Side-chain replacements in an antibody Fv modelled against ferrous iron transport protein A

The starting design is an antibody Fv that sits across the strands and an adjoining loop of its target, ferrous iron transport protein A from an Acholeplasmataceae bacterium. All structures and outcomes here are computed predictions, so real binding may differ.

Target sequence: MRRIVLPKDKKVEDCFYIENDKVITLNNLKKNQIAKVLKIDIPSSTLRRRLLDMGLTKNTEVMVVNVAPFGSPITIKLRDYQLSVRKKDLENVIVEVIS

Starting design: VH: QVQLQESGPGLVAPSQSLSITCTVSGFSLTSYEVNWVRQPPGKGLEWLGMISSSGNTAYNSALKSRLSISKDNSKSQVFLKMNSLHTDDTARYYCARVESFYIAYWGQGTTVTVSS VL: DIVLTQSPASLSASVGETVTITCRASGNVKNLLAWYQQKQGKSPQLLVYYISKLADGVPSRFSGSGSGTQYSLKINSLQPDDFGSYYCQHTDPPSTFGGGTKLEIK

The two are predicted to dock like this:
């Protein structure tokens, strides 16, 4: 089995999430797809806290409702509101595609 | 346990206003959207409107001029008001909690009869 | 507002048969389509969400499918408990229900 060498501040289990075609990063979720947040794998505590405060918590379901003409920002729908977020800020939000 | 319970007037005269209270328990109204749905006797379900966790509302376009939905988060209550009642407004009225993007929990409903 | 047209409006079938109920949408439902079962005198109950996902506790003989403007609920091997009314819903506000399908014992 191939081992993945981690940066000092990451755990081994954080590197094994991408073995399933349904497990992707939120920045790659396509328009009208629905996914469940598995975790936010971000070293920066500021960005991680901001995303959690916006509601991107574990098990939250999200849908991409719009992608701006140049690919960013992305409008995502959560529970009862929508957020426009830069595509790059979602690159470490790990999700499982539901539909 | 998630519960929703509707309480309404039972009988109301035409042209008057309807007020129904949905009392919820087991969850916070600051975290979940609540929908209102009605069902006339022997007929299908009709979506009336919703109030989001943040207080935004949306309504059935055909009924929008007569509907108002509000809530009191501290009392765990959602309110439906409908003006200018007609006998066609006779129905069982439900409140329901939305889970993500679908209704998952329904109240038992309360029957409102609009008659002279 | 999106209009959902269900067919048939009523259907008679025997225990053990397979039935299909259809729901046609006037516009894009964006994967936000659900199915509910309502037994006489009871509140509706969720069967299917996101077109094809079964709600917890729903038997696997129920299945949802569809794309574009055409959606179906299929019930394999009907049981006595399956008789009642079925509704599709576009769940994105402003939301709409289909007109319903009453499934009766033959």
């Amino acid at each position: 089995m191939r081992r993945i060498v981690l940066p000092k501040d990451k755990k081994v289990e954080d590197c094994f999430y991408i073995e399933n075609d349904k497990v992707i990063t939120l920045n790659n979720l396509k328009k009208n797809q629905i996914a469940k947040v598995l975790k936010i794998d971000i070293p920066s505590s500021t960005l991680r806290r901001r995303l959690l405060d916006m509601g991107l918590t574990k098990n939250t379901e999200v849908m991409v409702v719009n992608v701006a003409p140049f690919g960013s920002p992305i409008t995502i729908k959560l529970r009862d509101y929508q957020l426009s977020v830069r595509k790059k800020d979602l690159e470490n939000v790990i999700v499982e595609v539901i539909s | 346990q998630v519960q929703l319970q509707e309480s309404g007037p039972g009988l109301v005269a035409p042209s008057q206003s309807l007020s129904i209270t949905c009392t919820v328990s087991g969850f916070s109204l600051t975290s979940y959207e609540v929908n209102w749905v009605r069902q006339p006797p022997g007929k299908g379900l009709e979506w009336l409107g919703m109030i989001s966790s943040s207080g935004n509302t949306a309504y059935n376009s055909a009924l929008k001029s007569r509907l108002s939905i509000s809530k009191d988060n501290s009392k765990s209550q959602v309110f439906l008001k409908m003006n200018s009642l007609h006998t066609d407004d006779t129905a069982r009225y439900y409140c329901a909690r939305v889970e993500s993007f679908y209704i998952a929990y329904w109240g038992q409903g309360t029957t409102v009869t609009v008659s002279s | 507002d999106i209009v959902l047209t269900q067919s048939p409006a009523s259907l008679s079938a025997s225990v053990g048969e397979t039935v299909t109920i259809t729901c046609r949408a006037s516009g894009n439902v964006k994967n936000l389509l659900a199915w509910y079962q309502q037994k006489q005198g009871k509140s509706p109950q969720l069967l299917v969400y996101y077109i094809s996902k079964l709600a917890d506790g729903v038997p696997s003989r129920f299945s949802g499918s569809g794309s574009g403007t055409q959606y179906s609920l299929k019930i394999n091997s009907l049981q006595p408990d399956d008789f009642g009314s079925y509704y599709c819903q576009h769940t994105d506000p402003p939301s709409t229900f289909g007109g319903g399908t009453k499934l009766e014992i033959k």

Binder residues always carry a VH or VL label, and unlabelled residues belong to the target. Numbering is sequential along each chain and follows no antibody scheme.

In the middle of the interface, VH Phe101 of CDR-H3 lies against Glu61, Val62, Met63, Lys77 and Leu78. VH Ser100 and VL Tyr50 both hydrogen bond to Glu61, and VL Asp92 forms a salt bridge with Lys77. On one flank, CDR-H2 holds the loop residue Asp80. Elsewhere, CDR-L1 meets Asn32 and Met63, while CDR-L2 covers Ile34 and Ile98. Each round is built on and compared with the best design so far, called the reference, which is initially the starting design.

1. VH Glu33 to Tyr is combined with VH Ser52 to Trp. The glutamate only grazes Asp80, while the serine rests against it. The variant is a poorer predicted binder and is set aside. VH Tyr33 reaches Arg79 and VH Trp52 still contacts Asp80, but VH Ser53 and VH Ser54 lose their backbone hydrogen bonds to that aspartate, and VH Phe101 leaves Val62. The added bulk probably disturbs the fit around Asp80 more than a new hydrogen bond from VH Asn56 can repay.

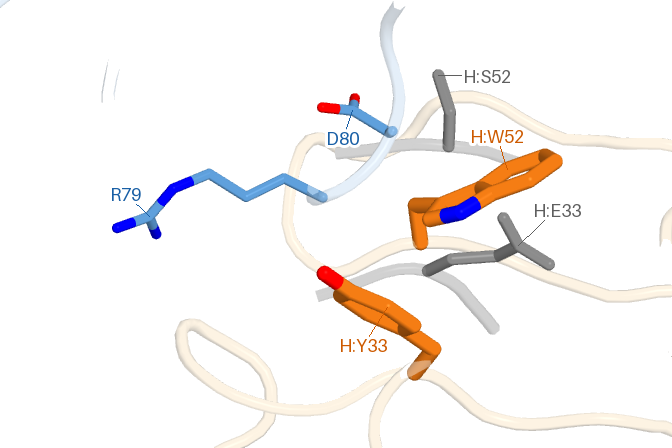
VH Ser52 to Trp and VH Glu33 to Tyr beside Arg79 and Asp80, with old side chains gray, new ones orange and target residues blue. Dashes in these pictures mark polar contacts in a single prediction; a bond that most other predictions lack is treated as absent in the text.

2. In CDR-L1, the replacements are VL Asn31 to Asp and VL Leu32 to Arg. The asparagine hydrogen bonds to the backbone of Asn32, and the leucine lies on Met63. This design is predicted to bind far more weakly. It has no reliable pose, so any explanation rests on chemistry: aspartate lacks the amide's hydrogen bond donor, and arginine brings charge to a nonpolar contact.

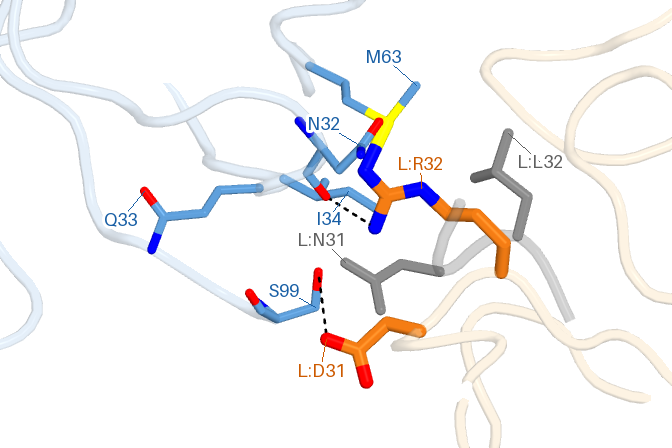
VL Asn31 to Asp and VL Leu32 to Arg, with Asn32, Ile34 and Met63 of the target.

3. VH Tyr102 to Phe comes with VL Asn28 to Gly. Both original residues are peripheral, the tyrosine just brushing Glu61 and the asparagine just brushing Asn32. The result is a much poorer predicted binder that cannot be placed on the target with confidence. Such faint original contacts do not explain a loss this large.

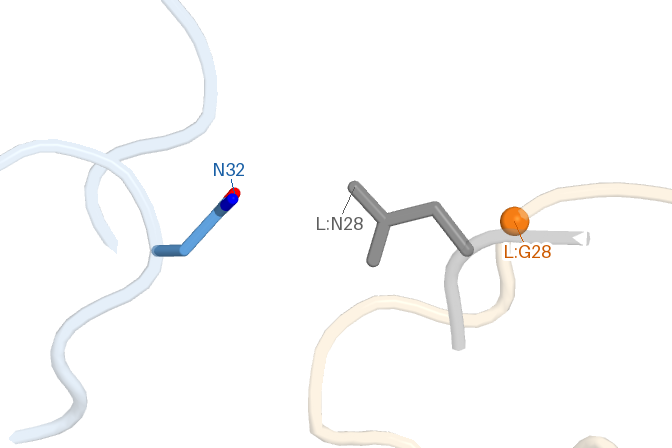
VL Asn28 to Gly near target Asn32.

4. This round pairs VH Ser52 to Phe with VL Leu32 to Asp, changing residues that sit against Asp80 and Met63 respectively. The Fv is predicted to bind much more weakly, and its position becomes uncertain. A phenyl ring may crowd the Asp80 loop, and a carboxylate is an unlikely partner for methionine, but the two effects cannot be separated.

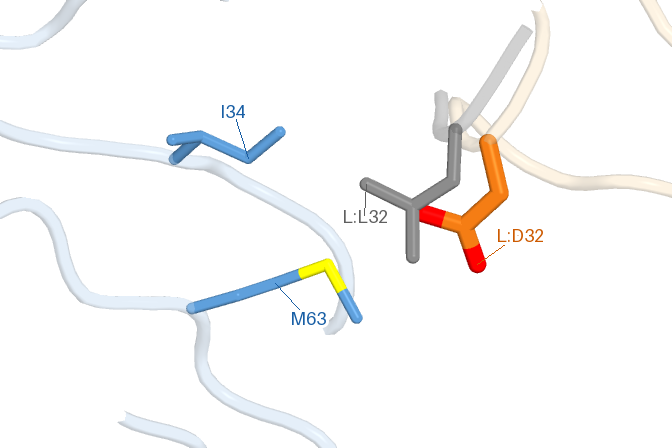
VL Leu32 to Asp, overlaid on the reference pose, with target Ile34 and Met63.

5. VH Phe101 to Tyr adds a hydroxyl to the ring that contacts Glu61, Val62, Met63, Lys77 and Leu78. That alone makes a far poorer predicted binder, with no dependable pose. The ring probably occupies a snug, largely nonpolar site where a hydroxyl finds neither room nor a partner.

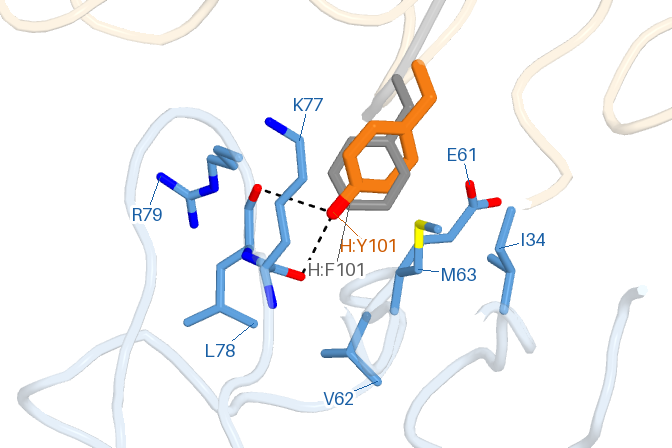
VH Phe101 to Tyr among target residues including Glu61, Val62, Met63, Lys77 and Leu78.

6. VH Phe101 to Ile puts a branched aliphatic side chain in place of the same central ring. Predicted binding is much weaker, and no clear arrangement emerges. Taken with the tyrosine result, this suggests that hydrophobicity is not enough and that the site suits the size and flat shape of an unsubstituted phenyl ring.

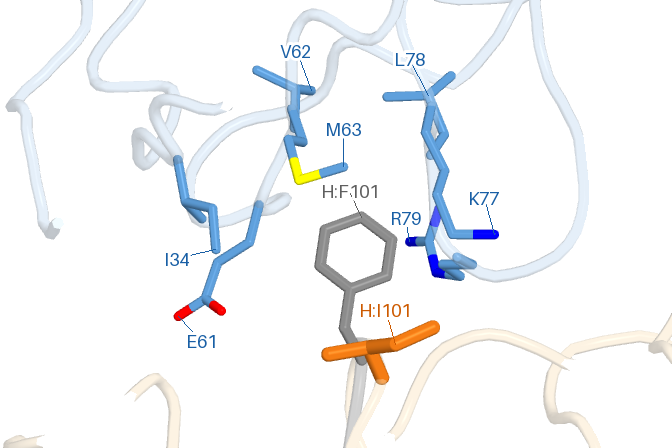
VH Phe101 to Ile, overlaid on the reference pose, with target Glu61, Met63, Lys77 and their neighbours.

7. VL Leu32 to Tyr is tried with VL Tyr50 to Phe. The leucine touches Met63, while the original tyrosine lies against Ile34, Glu61, Ile98 and Ser99 and hydrogen bonds to Glu61. The pair gives a much poorer predicted binder whose placement is unreliable. Phenylalanine cannot make that hydrogen bond, and tyrosine may be too large beside Met63, so either could be responsible.

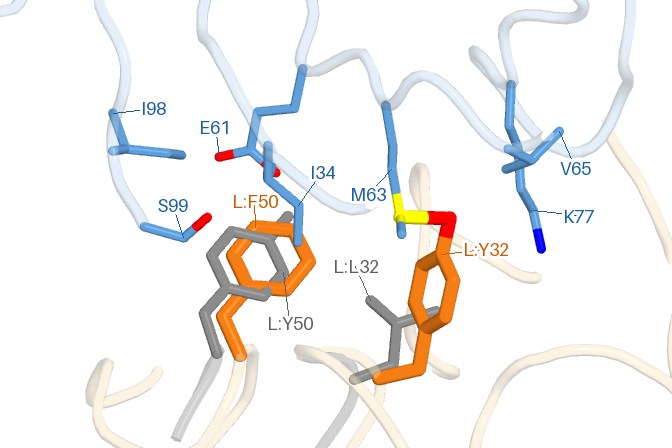
VL Tyr50 to Phe and VL Leu32 to Tyr, with target residues including Ile34, Glu61, Met63 and Ile98.

8. The replacements are VH Tyr102 to Arg and VL Lys53 to Arg. The tyrosine hardly reaches Glu61, whereas the lysine rests on Ile98 and hydrogen bonds to its backbone. This variant is predicted to bind more tightly and becomes the reference. VH Arg102 forms a salt bridge with Glu61, and VL Arg53 stays against Ile98 without the hydrogen bond. The new charge pair is the likeliest source of the gain, although neither replacement is tested alone. There are apparent costs too: VH Ser54 and VH Ser100 lose their hydrogen bonds to Asp80 and Glu61, VH Phe101 leaves Val62, and VH Glu33 comes close to the like charge of Asp80.

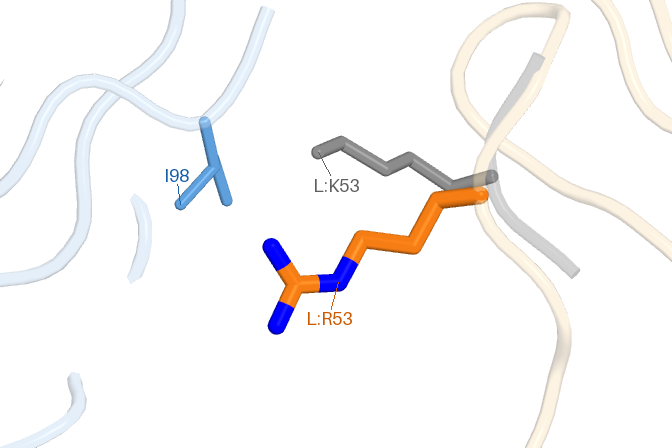
VL Lys53 to Arg next to target Ile98.

9. In CDR-H2, VH Ser52 to Gly accompanies VH Ser53 to Thr. The first serine leans on Asp80, and the second hydrogen bonds to it through both backbone and side chain. A better predicted binder results, and both replacements are carried forward. VH Gly52 makes little contact, while VH Thr53 keeps the hydrogen bonds and also packs against Asp80. The extra methyl group may improve the fit, with glycine giving the loop room to settle.

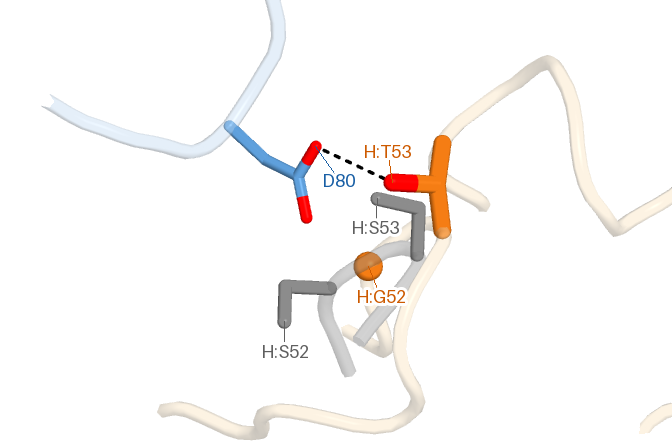
VH Ser53 to Thr and VH Ser52 to Gly around target Asp80.

10. VH Met50 to Ile is paired with VL Asn31 to Asp. The methionine skims Asp80, and the asparagine hydrogen bonds to the backbone of Asn32. The design is predicted to bind far more weakly than the reference. VH Ile50 has no consistent target contact, and VL Asp31 only grazes Asn32, Ile34 and Ser99. New contacts from VH Glu33 to the Asp80 backbone and from VL Lys30 to Met63 do not compensate. Both rounds containing VL Asp31 fare badly, which points to the lost amide without proving it.

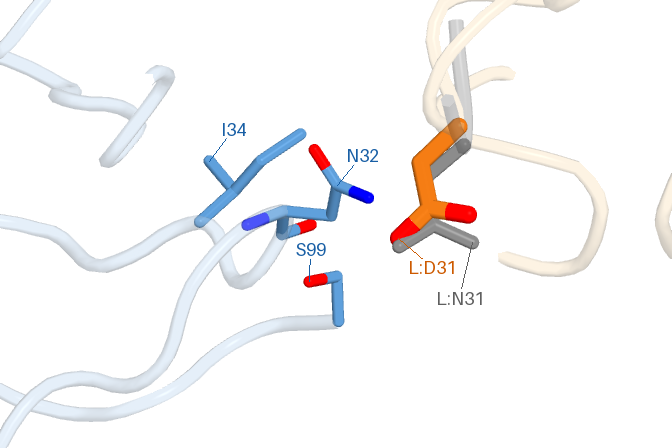
VL Asn31 to Asp with target Asn32, Ile34 and Ser99.

11. Here VH Thr53 to His joins VL Tyr50 to Ile. The threonine holds Asp80, and the tyrosine spans Ile34, Ile98 and Ser99 while bonding to Glu61. This is a much poorer predicted binder. VH His53 preserves the Asp80 contacts and adds Tyr81, but VL Ile50 retains only Ile34. Around Glu61, VL Tyr49 supplies a hydrogen bond and VH Phe101 gains contact as VH Ser100 loses it. The shrunken footprint at VL position 50 seems the more likely cause.

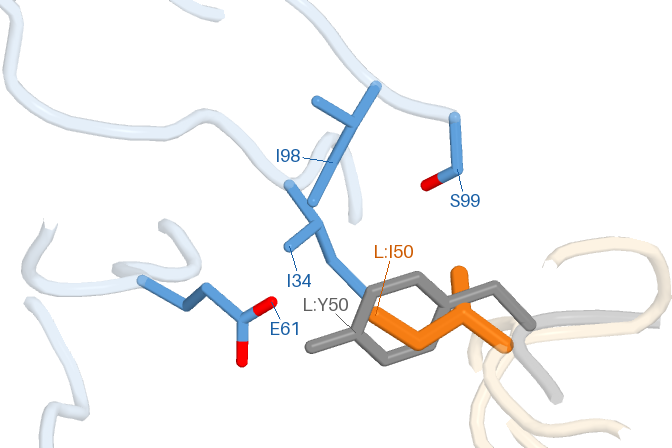
VL Tyr50 to Ile with target Ile34, Glu61, Ile98 and Ser99.

12. VL Leu32 to Met changes just the side chain resting on Met63. The variant is predicted to bind more weakly, even though the new methionine keeps that contact and also reaches Lys77. The contacts do not account for the drop, though the more flexible side chain may cost more to hold in place.

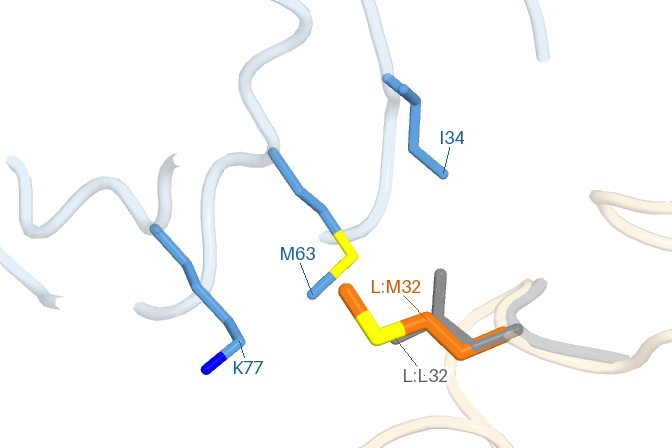
VL Leu32 to Met with target Ile34, Met63 and Lys77.

13. VH Glu33 to Tyr is now combined with VL Arg53 to Val. The glutamate is at the fringe of Asp80, and the arginine lies along Ile98. Together they give a far poorer predicted binder. VH Tyr33 packs against Arg79 and Asp80, while VL Val53 scarcely reaches Ile98. Valine may simply be too short, but VH Tyr33 also appears in the weaker design of round 1 and could share the blame.

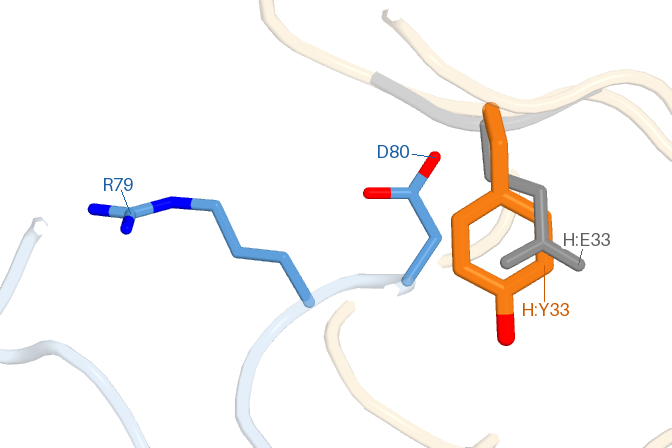
VH Glu33 to Tyr beside target Arg79 and Asp80.

14. VH Ser100 to Lys and VH Arg102 to Val shift the positive charge within CDR-H3. The serine touches Glu61, and the arginine forms the salt bridge with it. The Fv is predicted to bind much more weakly. VH Lys100 contacts Glu61 without forming a salt bridge, and VH Val102 makes no lasting contact. Extra packing from VH Phe101 and VL Lys30 does not rescue it, suggesting that the charge must be properly positioned to help.

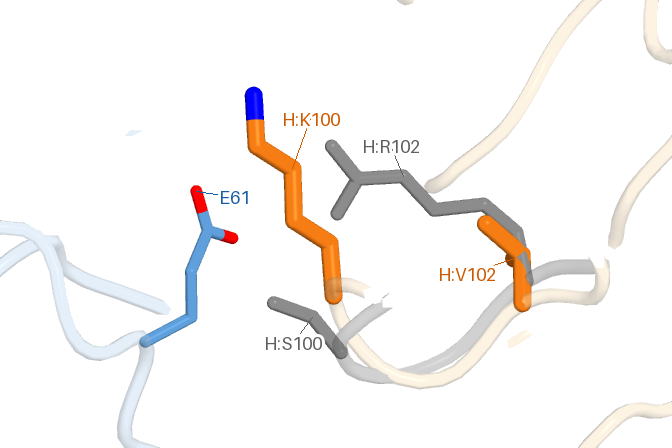
VH Ser100 to Lys and VH Arg102 to Val near target Glu61.

15. VH Glu33 to Asn comes with VL Tyr50 to Asp. The glutamate has only marginal contact with Asp80, while the tyrosine covers Ile34, Ile98 and Ser99 and bonds to Glu61. The outcome is a far poorer predicted binder with no trustworthy pose. A plausible reason is that aspartate removes the ring from the isoleucines and puts a negative charge near Glu61.

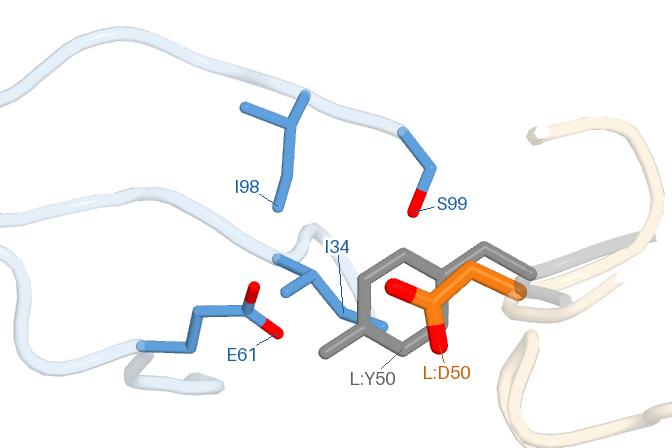
VL Tyr50 to Asp with target Ile34, Glu61, Ile98 and Ser99.

16. VH Ser100 to Gly removes a small side chain that sits against Glu61. This design is predicted to bind more tightly and takes over as the reference. The glycine itself hardly meets Glu61, and the new contacts appear in CDR-H2: VH Thr53 reaches Arg79, and VH Ser54 hydrogen bonds to Asp80 through backbone and side chain. Glycine may let CDR-H3 relax so that VH seats better on the target loop.

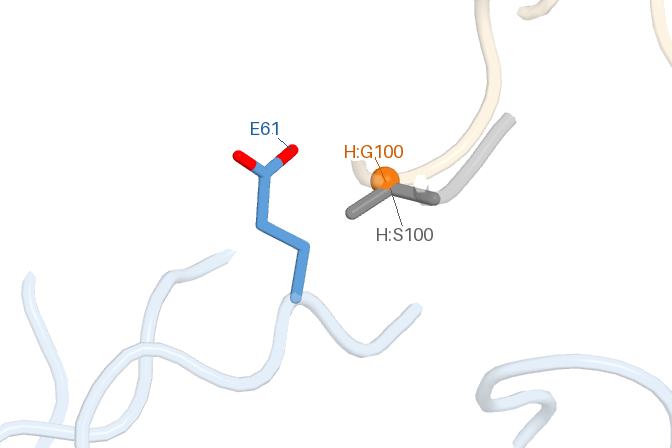
VH Ser100 to Gly beside target Glu61.

The best design overall comes from round 16 and is a far better predicted binder than the start. It carries VH Ser52 to Gly, VH Ser53 to Thr, VH Ser100 to Gly, VH Tyr102 to Arg and VL Lys53 to Arg.

Final design: VH: QVQLQESGPGLVAPSQSLSITCTVSGFSLTSYEVNWVRQPPGKGLEWLGMIGTSGNTAYNSALKSRLSISKDNSKSQVFLKMNSLHTDDTARYYCARVEGFRIAYWGQGTTVTVSS VL: DIVLTQSPASLSASVGETVTITCRASGNVKNLLAWYQQKQGKSPQLLVYYISRLADGVPSRFSGSGSGTQYSLKINSLQPDDFGSYYCQHTDPPSTFGGGTKLEIK

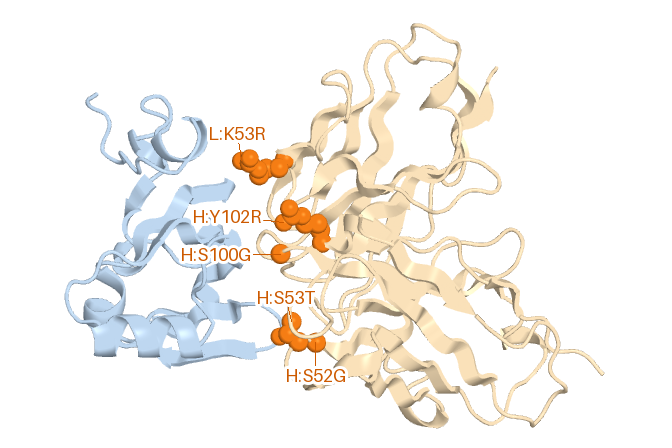
The whole final complex, with the target pale blue, the binder pale orange and side chains that differ from the start as orange spheres.

Against this target, the predictions favor a closely fitted nonpolar centre, with phenylalanine at VH 101 and leucine at VL 32 against Met63. Single replacements support both, as they do glycine over serine at VH 100. Around that centre, the evidence comes from paired replacements and is less certain. Glu61 is best served by arginine at VH 102 and tyrosine at VL 50, whose ring also covers Ile34 and Ile98. Asp80 suits a compact CDR-H2, with VH Gly52 making room and VH Thr53, VH Ser54 and VH Asn56 supplying hydrogen bonds. The favored design also keeps an amide at VL 31 for the Asn32 backbone, a long side chain at VL 53 along Ile98, and the untested salt bridge from VL Asp92 to Lys77.

The predictions argue against large aromatics at VH 33 and VH 52, aspartate at VL 31, VL 32 or VL 50, and even conservative changes to VH Phe101. They also give no reason to chase extra contacts for their own sake, since several variants touch new target residues and are still predicted to bind more weakly.